# Reading a Greasy Patch with Charged Edges: A Nanobody on Mannose-6-Phosphate Isomerase

Let's start with the chemical problem. The target is mannose-6-phosphate isomerase from Candidatus Uhrbacteria, possibly just one domain of it. This enzyme family interconverts mannose-6-phosphate and fructose-6-phosphate.

The site is a mixed surface. Strands contribute greasy residues, L39, F41, L60, V108 and V110, along with R109 and Q111. Around them, loops bring H43, F44, V61, L80 and two acids, D62 and E78. A binder has to cover the grease and also satisfy the charges.

Target sequence: MNETTPINIRPWGRYDILETGVAHQVKRITVEPHYRLSLQFHHFRVEHWIVVSGQGLMTLVDQEFQINPGSYVCVPVETLHRVECISDEPLVFIEVWTGSLLNENDIVRVQDDYARVASSSSCSHESY

Our binder is a nanobody, numbered here sequentially along the chain.

Starting nanobody: EVQLVESGGGLVQAGGSLRLSCVASGITFGNGLTAWYRQPPGNERDWVATIQRSVSAYADSVKGRFTVSRDNAKNTLYLQMNSLEPEDTATYYCWDSAYRIWGQGTLVTVSS

This is the structural model for those sequences.
């Protein structure tokens, strides 16, 4: 069952949930030019990314590499990662979640450009 | 068989220092993600610091005061805590991602 047109605005851009199943979720992630996601990891999910448009700088633990339309990235559970949009157009990628617990709150932000509050007592409108 | 054992907690005055240790047995830390969390009295467990391979990162509340390190030869994760504040009072837990296990915790109490 897909949620039609949910808009999830974040300081770096937005995400759109395209499909939710029992054992997966599909999202479209849009990162605005020269913004980046927090450096983060997840306990329970694997993320599979396919870049649709734009260019990004991917950080995967201690490696950095550019991603372009058609690039595939697998982010295993418990793996430090971040992406930055390095193009003048937005970076857009499709993100598929698989794993034992598919919850938006399954995130540990270890470096955050946006000063978001820790998960246990967040009052920020933009924290998520 | 597989376990993490924290040690090094105790009572310390504000401004003081402690070094926590987490020794793994039955597994090898290697290059996997390991982390320190803490649970203040009456609160949820909060992330403190992470190390994965050579990359380390810290919660904003502890940056500049705490240092995480791992000695793979001793199979031990460390947390050096300097300039301790009463707000650092908590039970500190070690987390290993490969086996998805927690240690039993070690209590740190910082008195003003």
């Amino acid at each position: 069952m897909n949620e039609t047109t949910p808009i999830n605005i974040r300081p770096w851009g937005r995400y759109d949930i395209l499909e939710t199943g029992v054992a997966h979720q599909v999202k479209r992630i849009t990162v605005e030019p020269h913004y980046r996601l927090s450096l983060q990891f997840h306990h329970f999910r694997v993320e599979h990314w396919i870049v649709v448009s734009g260019q990004g700088l991917m950080t995967l633990v201690d490696q950095e590499f550019q991603i372009n339309p058609g690039s595939y990235v697998c982010v295993p559970v418990e793996t430090l990662h971040r992406v930055e949009c390095i193009s003048d157009e937005p970076l857009v990628f499709i993100e598929v979640w698989t794993g034992s617990l598919l919850n938006e709150n399954d995130i540990v932000r270890v470096q955050d450009d946006y000063a978001r509050v820790a998960s246990s007592s967040s009052c920020s409108h933009e924290s998520y | 068989e597989v376990q993490l054992v924290e040690s090094g907690g105790g009572l310390v005055q504000a401004g003081g220092s402690l070094r926590l240790s987490c020794v793994a047995s039955g597994i090898t830390f290697g290059n996997g993600l390991t982390a320190w969390y803490r649970q203040p009295p009456g609160n949820e467990r909060d992330w403190v610091a992470t190390i994965q391979r050579s990359v380390s990162a810290y919660a904003d509340s502890v940056k500049g005061r705490f240092t995480v390190s791992r000695d793979n030869a001793k199979n031990t994760l460390y947390l050096q805590m300097n300039s301790l504040e009463p707000e650092d009072t908590a039970t500190y837990y070690c987390w290993d991602s490969a086996y998805r296990i927690w240690g039993q915790g070690t209590l740190v109490t910082v008195s003003s």

In the starting model, L33 in CDR1 lies against target F41 and E78. In CDR2, T50 touches F41, Q52 hydrogen-bonds to the backbone of E78 and L80, R53 pairs with D62, V55 covers V61, D62 and L80, and A57 meets V110. In CDR3, W95 sits on H43 and E78, S97 touches E78, and R100 forms a salt bridge with E78 and hydrogen-bonds to the backbone of H43. Framework residues Y37 and W47 add contacts to H43 and to V108 and V110.

A word of caution: the structures, and every effect on binding described here, come from a structure prediction model's scoring of the interface, not from experiment. Each variant is compared with the reference, the best design so far.

## 1. L33→D with Y58→A

As a result of L33→D and Y58→A, predicted affinity toward the target is lost, and the reference stays. L33 is a greasy side chain against target F41 and E78, while Y58 only grazes V110. The model settles on no reliable placement for the variant, so there are no new contacts to read. A likely problem is D33's negative charge, which would sit close to the acid E78. The two changes aren't separated.

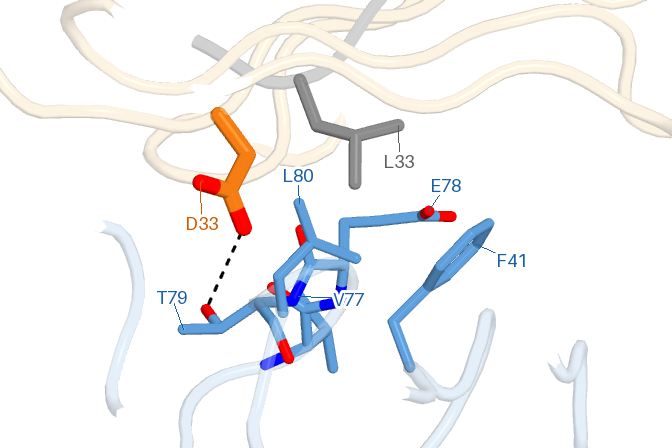
L33→D near target residues F41, E78 and L80, with the old side chain gray, the new one orange and the target blue. The close-ups each come from a single predicted structure, whose polar contacts are dashed; a bond that most other predictions lack is treated as absent in the text.

## 2. V55→F with R100→K

Per the predictions, V55→F together with R100→K appears to compromise binding, so neither change is kept. V55 covers V61, D62 and L80 on the target; R100 reaches H43, F44 and E78. The variant's pose is too uncertain to show what replaces those contacts. K100 keeps the positive charge that E78 favors, so the bulk of F55 may be the harder thing to accommodate, though this pair can't prove it.

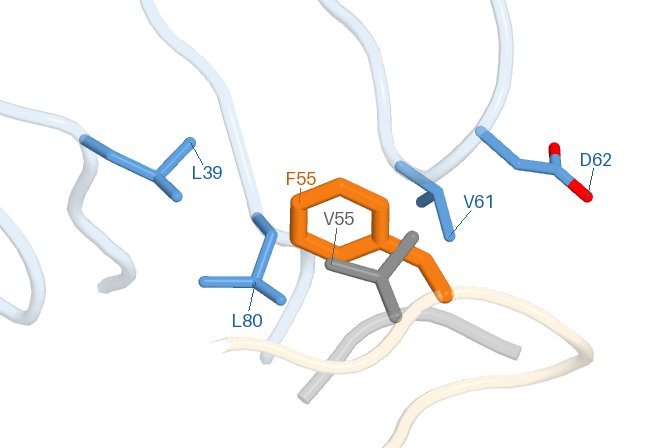
V55→F beside target residues V61, D62 and L80.

## 3. L33→M with S54→P

Variant L33→M, S54→P is annotated as affinity-lowering, again a prediction, and the reference holds. M33 is still greasy, as L33 is against F41 and E78. S54 makes only a marginal contact with D62, and proline removes its hydroxyl. With no dependable pose, the contacts don't explain the loss, and we can't say which change carries it.

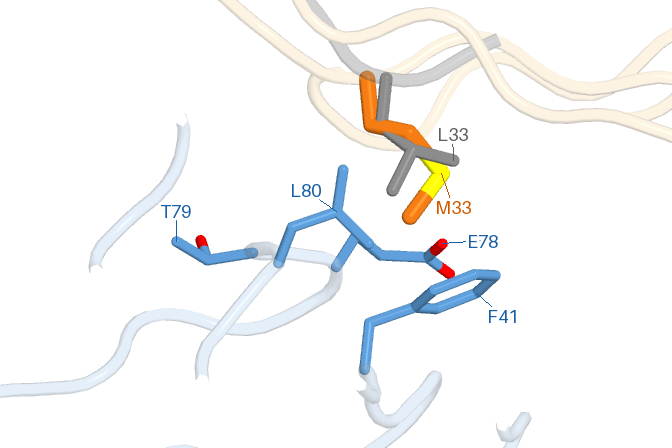
L33→M near target residues F41, E78 and L80.

## 4. T50→N with A57→G

Following T50→N and A57→G, this binder is predicted to bind the target less tightly. The reference is unchanged. Both positions are in CDR2: T50 rests on F41, and A57 on V110. Glycine has no side chain to offer V110, so some greasy contact is probably given up there. N50 may matter too, but the variant has no trustworthy pose in which to check.

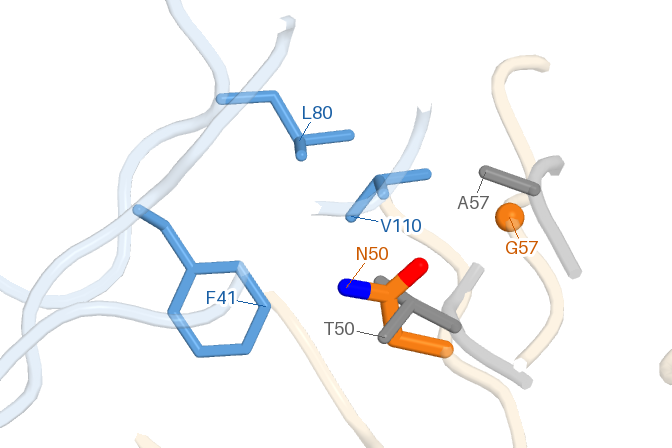
T50→N and A57→G near target residues F41, L80 and V110.

## 5. L33→F with T50→D

With L33→F and T50→D, the binder likely ranks below the reference in predicted binding, and we move on without them. These neighbors both touch F41, and L33 also touches E78. F33 keeps the greasy character but adds size; D50 puts a negative charge beside an aromatic ring, which is a plausible cost. The new interface isn't resolved with any confidence, so the blame stays shared.

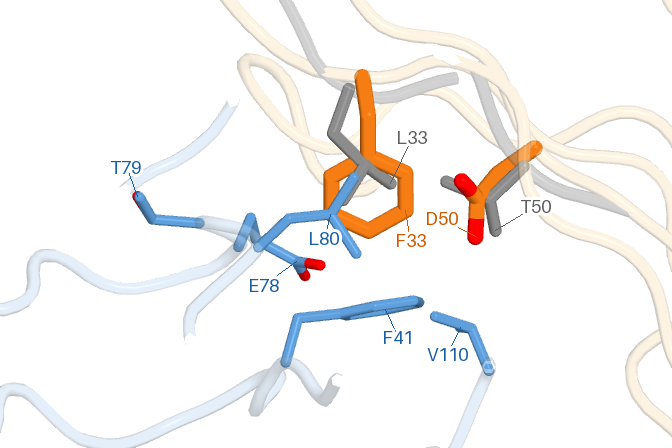
L33→F and T50→D, with the variant laid onto the earlier design's pose, near target residues F41, E78 and V110.

## 6. Q52→Y with V55→K

Introducing Q52→Y and V55→K into the binder lowers its predicted affinity for the target. The reference survives. The side chain of Q52 hydrogen-bonds to the backbone of E78 and L80 and also covers V61, where V55 joins it. K55 might have been expected to like D62, but it also puts a charge where a greasy side chain met V61 and L80, and that is a reasonable suspect. Without a reliable pose, the fate of Q52's hydrogen bonds is unknown.

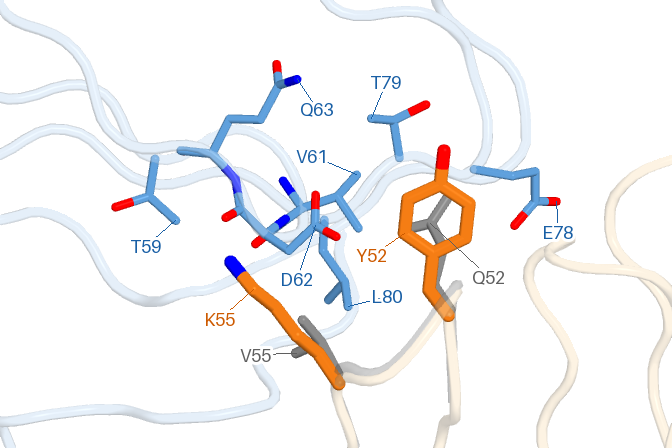
Q52→Y and V55→K, with the variant laid onto the earlier design's pose, near target residues V61, D62, E78 and L80.

## 7. L33→T with S54→P

As a result of L33→T and S54→P, affinity toward the target is predicted to be lost, and both changes are dropped. Here S54→P returns with a different partner. T33 is smaller and more polar than leucine, so it probably offers F41 less greasy surface. But S54→P is present in both of its variants so far, always beside a change at L33, so its own effect stays hidden. The pose is again unsettled.

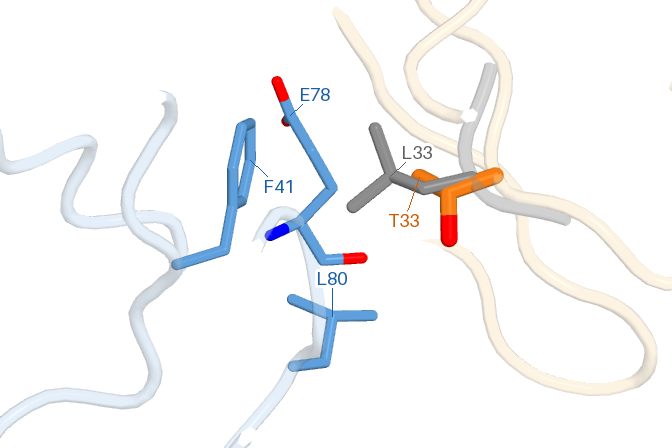
L33→T, with the variant laid onto the earlier design's pose, near target residues F41, E78 and L80.

## 8. L33→I with T50→R

Per the predictions, L33→I with T50→R appears to compromise binding, and the reference stays put. Isoleucine is leucine's isomer, with the same size and greasiness but a different branch point. R50 is the more drastic change: a long, charged side chain replaces a small one near F41. That makes R50 the likelier burden, but only as an inference, because the model gives no firm pose and the two arrive together.

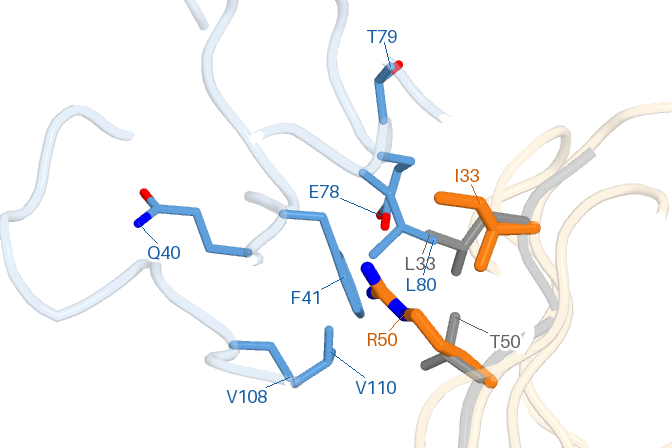
L33→I and T50→R, with the variant laid onto the earlier design's pose, near target residues F41, E78, V108 and V110.

## 9. A57→Y with S97→G

Variant A57→Y, S97→G is annotated as strongly affinity-enhancing, a large predicted gain. Both changes carry forward into the new reference. A57 touched only V110; Y57 now spreads over L39, L80 and V110. Meanwhile S97's contact with E78 shrinks to almost nothing at G97, and W95 picks up a hydrogen bond to E78. The broad aromatic surface of Y57 on three greasy residues is the most visible likely contributor, though S97→G isn't tested alone.

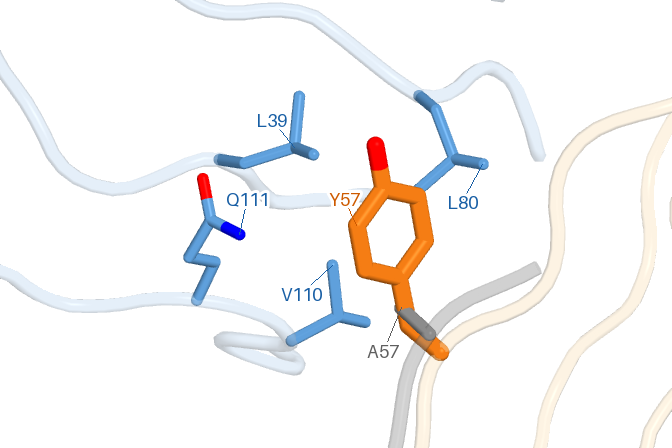
A57→Y near target residues L39, L80, V110 and Q111.

## 10. T50→V with R100→K

Following T50→V and R100→K, this binder is predicted to bind the target more tightly, a plain gain, and both changes join the reference. K100 keeps the salt bridge with E78 and the hydrogen bond to the backbone of H43, and now lies against H43 as well as F44. V50 gives up the contact with F41 and just brushes V110. Elsewhere, Y37 loses its hydrogen bond to H43, and W95 loses its contacts with E78. The tally is mixed, so the contacts don't fully explain the gain. R100→K was also in the losing pair with V55→F, so its partner or its background matters.

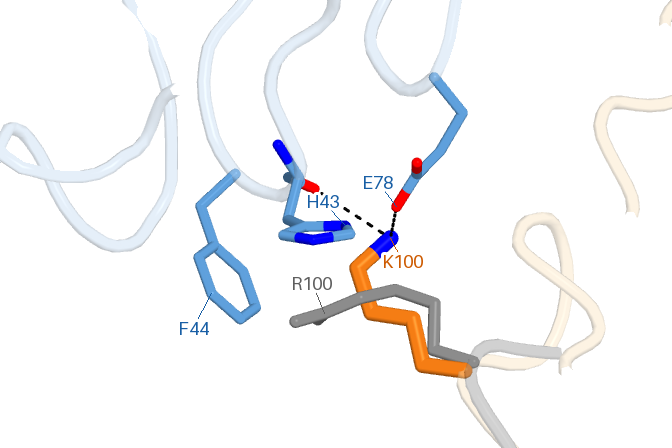
R100→K, with the old binder laid onto the new pose, near target residues H43, F44 and E78.

## 11. L33→Y with R53→Y

With L33→Y and R53→Y, the binder likely ranks far below the reference in predicted binding. Neither change is kept. R53 forms a salt bridge with D62 and also covers V61, while L33 still sits on F41 and E78. Y53 has no positive charge, so the salt bridge can't survive, which plausibly accounts for part of the drop. Y33 adds size and a hydroxyl in the other spot, and the pose is too uncertain to divide the cost.

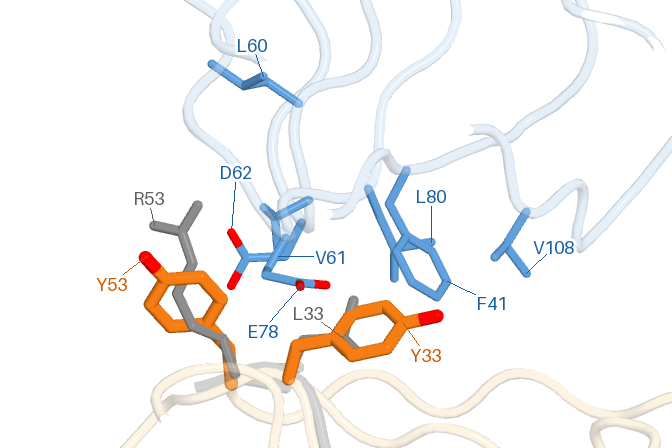
R53→Y and L33→Y, with the variant laid onto the earlier design's pose, near target residues F41, D62, E78 and L80.

## 12. L33→E with G97→A

Introducing L33→E and G97→A into the binder markedly lowers its predicted affinity for the target. The reference stands. G97 barely meets E78, and A97 adds only a methyl group. E33 is the larger change: like D33 before it, it brings a negative charge close to the acid E78, where repulsion is likely. No confident arrangement emerges, so the contribution of A97 remains open.

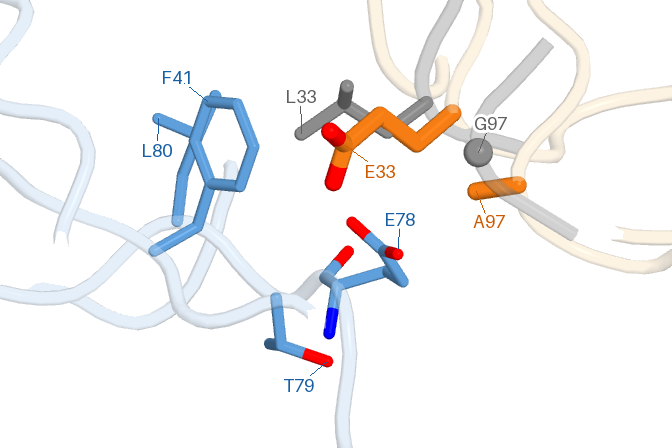
L33→E and G97→A near target residues F41, E78 and L80.

## 13. W95→Y with Y99→N

As a result of W95→Y and Y99→N, affinity toward the target is predicted to be gained, plainly, and both changes enter the reference. W95 had been left touching only H43. Y95 lies against both H43 and E78 and hydrogen-bonds to both. Tyrosine combines an aromatic ring with a polar hydroxyl, which probably suits this pair of polar neighbors. Residue 99 has no steady contact with the target before or after, so any effect of N99 can't be read from the interface.

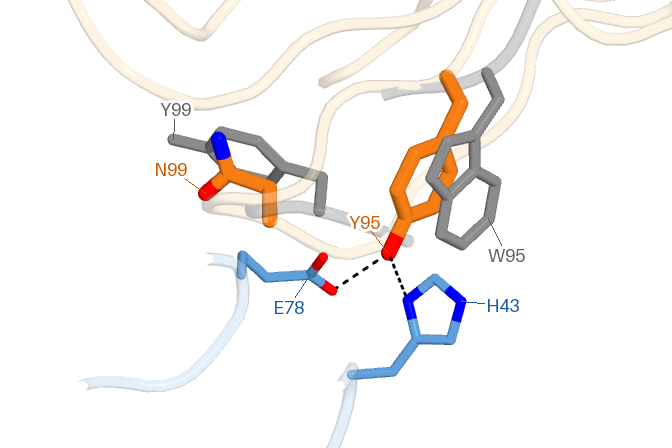
W95→Y and Y99→N near target residues H43 and E78.

## 14. L33→Y with V55→A

Per the predictions, L33→Y with V55→A appears to compromise binding badly, and the reference is untouched. V55 now covers V61 and D62. Alanine is smaller, so it likely leaves some of that surface uncovered. Y33 comes back with a new partner and again lands in a much weaker variant, but it still hasn't been tried alone. The pose can't be trusted to show more.

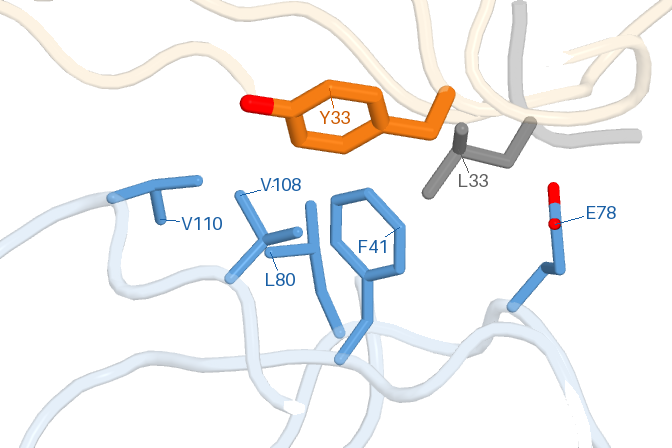
L33→Y near target residues F41, E78, V108 and V110.

## 15. L33→F with R53→K

Variant L33→F, R53→K is annotated as strongly affinity-lowering, a large predicted loss, so the reference keeps L33 and R53. This time the pose is readable, and it is puzzling. F33 still lies on F41 and E78. K53 still covers V61 and D62 and keeps the salt bridge with D62. The one listed loss is elsewhere, where K100 no longer lies against H43. That seems small beside the size of the drop, so the contacts don't explain it.

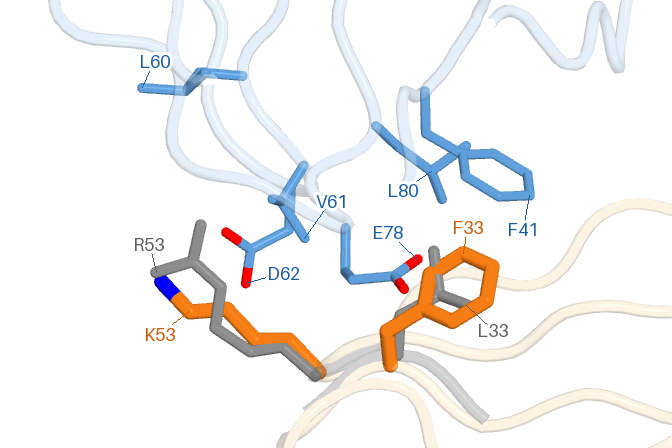
R53→K and L33→F near target residues F41, V61, D62 and E78.

## 16. Y95→R with G97→S

Following Y95→R and G97→S, this binder is predicted to bind the target far less tightly, and neither change is adopted. Y95 gives up a lot: its hydrogen bonds to H43 and E78 disappear, and R95 merely grazes H43. S97 does regain contact with E78, while K100 loses its contact with H43. Losing the tyrosine's paired contacts is the likeliest reason, even though arginine's positive charge might have seemed a good match for E78.

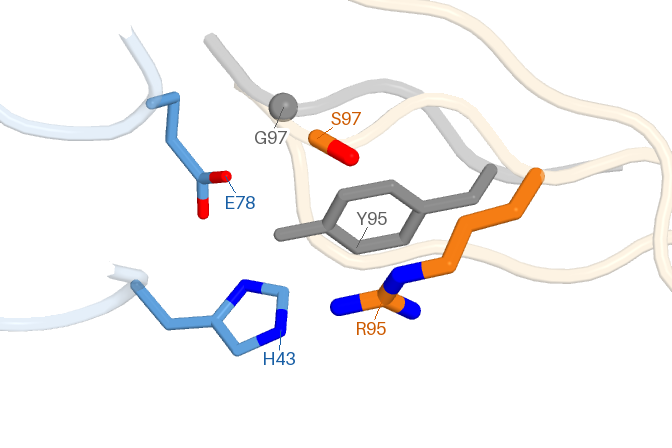
Y95→R and G97→S near target residues H43 and E78.

## The final design

The best design is therefore the variant from section 13. It differs from the start by T50→V, A57→Y, W95→Y, S97→G, Y99→N and R100→K. Its predicted binding is far better than the start's, and the model is confident of its interface.

Final nanobody: EVQLVESGGGLVQAGGSLRLSCVASGITFGNGLTAWYRQPPGNERDWVAVIQRSVSYYADSVKGRFTVSRDNAKNTLYLQMNSLEPEDTATYYCYDGANKIWGQGTLVTVSS

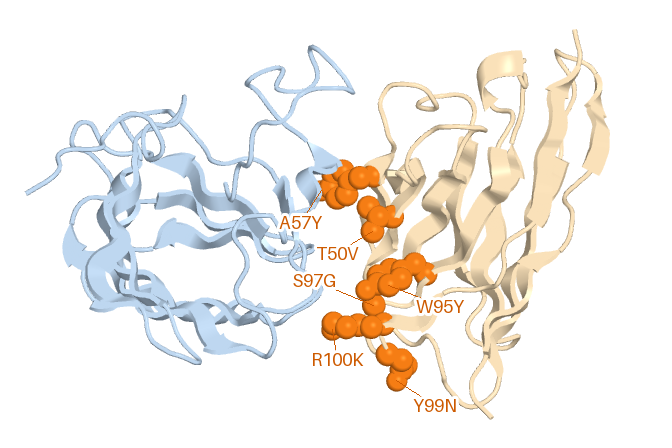
The whole final complex, with the target pale blue, the binder pale orange and the side chains that differ from the start shown as orange spheres.

## What this target wants from a binder

The predictions favor a division of labor. For the greasy strands, they favor a broad aromatic at binder position 57: Y57 covers L39, L80, V110 and Q111 in the final model, while glycine there sat in a weaker pair. W47 supports it on V108 and V110.

Near F41, keep L33. Acids, threonine, methionine, isoleucine, phenylalanine and tyrosine all appeared in weaker variants, though always with a second change. At position 50, small and greasy valine is accepted, whereas asparagine, aspartate and arginine came with losses.

Around V61 and D62, the predictions favor a medium-sized greasy V55; phenylalanine, lysine and alanine all fell short in pairs. Keep R53 for D62. Lysine preserved the salt bridge and still sat in a much weaker variant, so charge alone may not be enough. Q52 is worth keeping for its hydrogen bonds to the backbone of E78 and L80, and S54 for its hydrogen bond to D62 in the final model.

At H43 and E78, favor Y95 for its ring and hydroxyl, and a positive residue at 100, where lysine works in the final background. Glycine at 97 accompanies the gains, but its own share is unproven.

What to avoid: negative charge beside E78, and trading a well-covered greasy contact for a charge simply because an acid is nearby. Since the changes came in pairs, the most useful next step is to test them singly.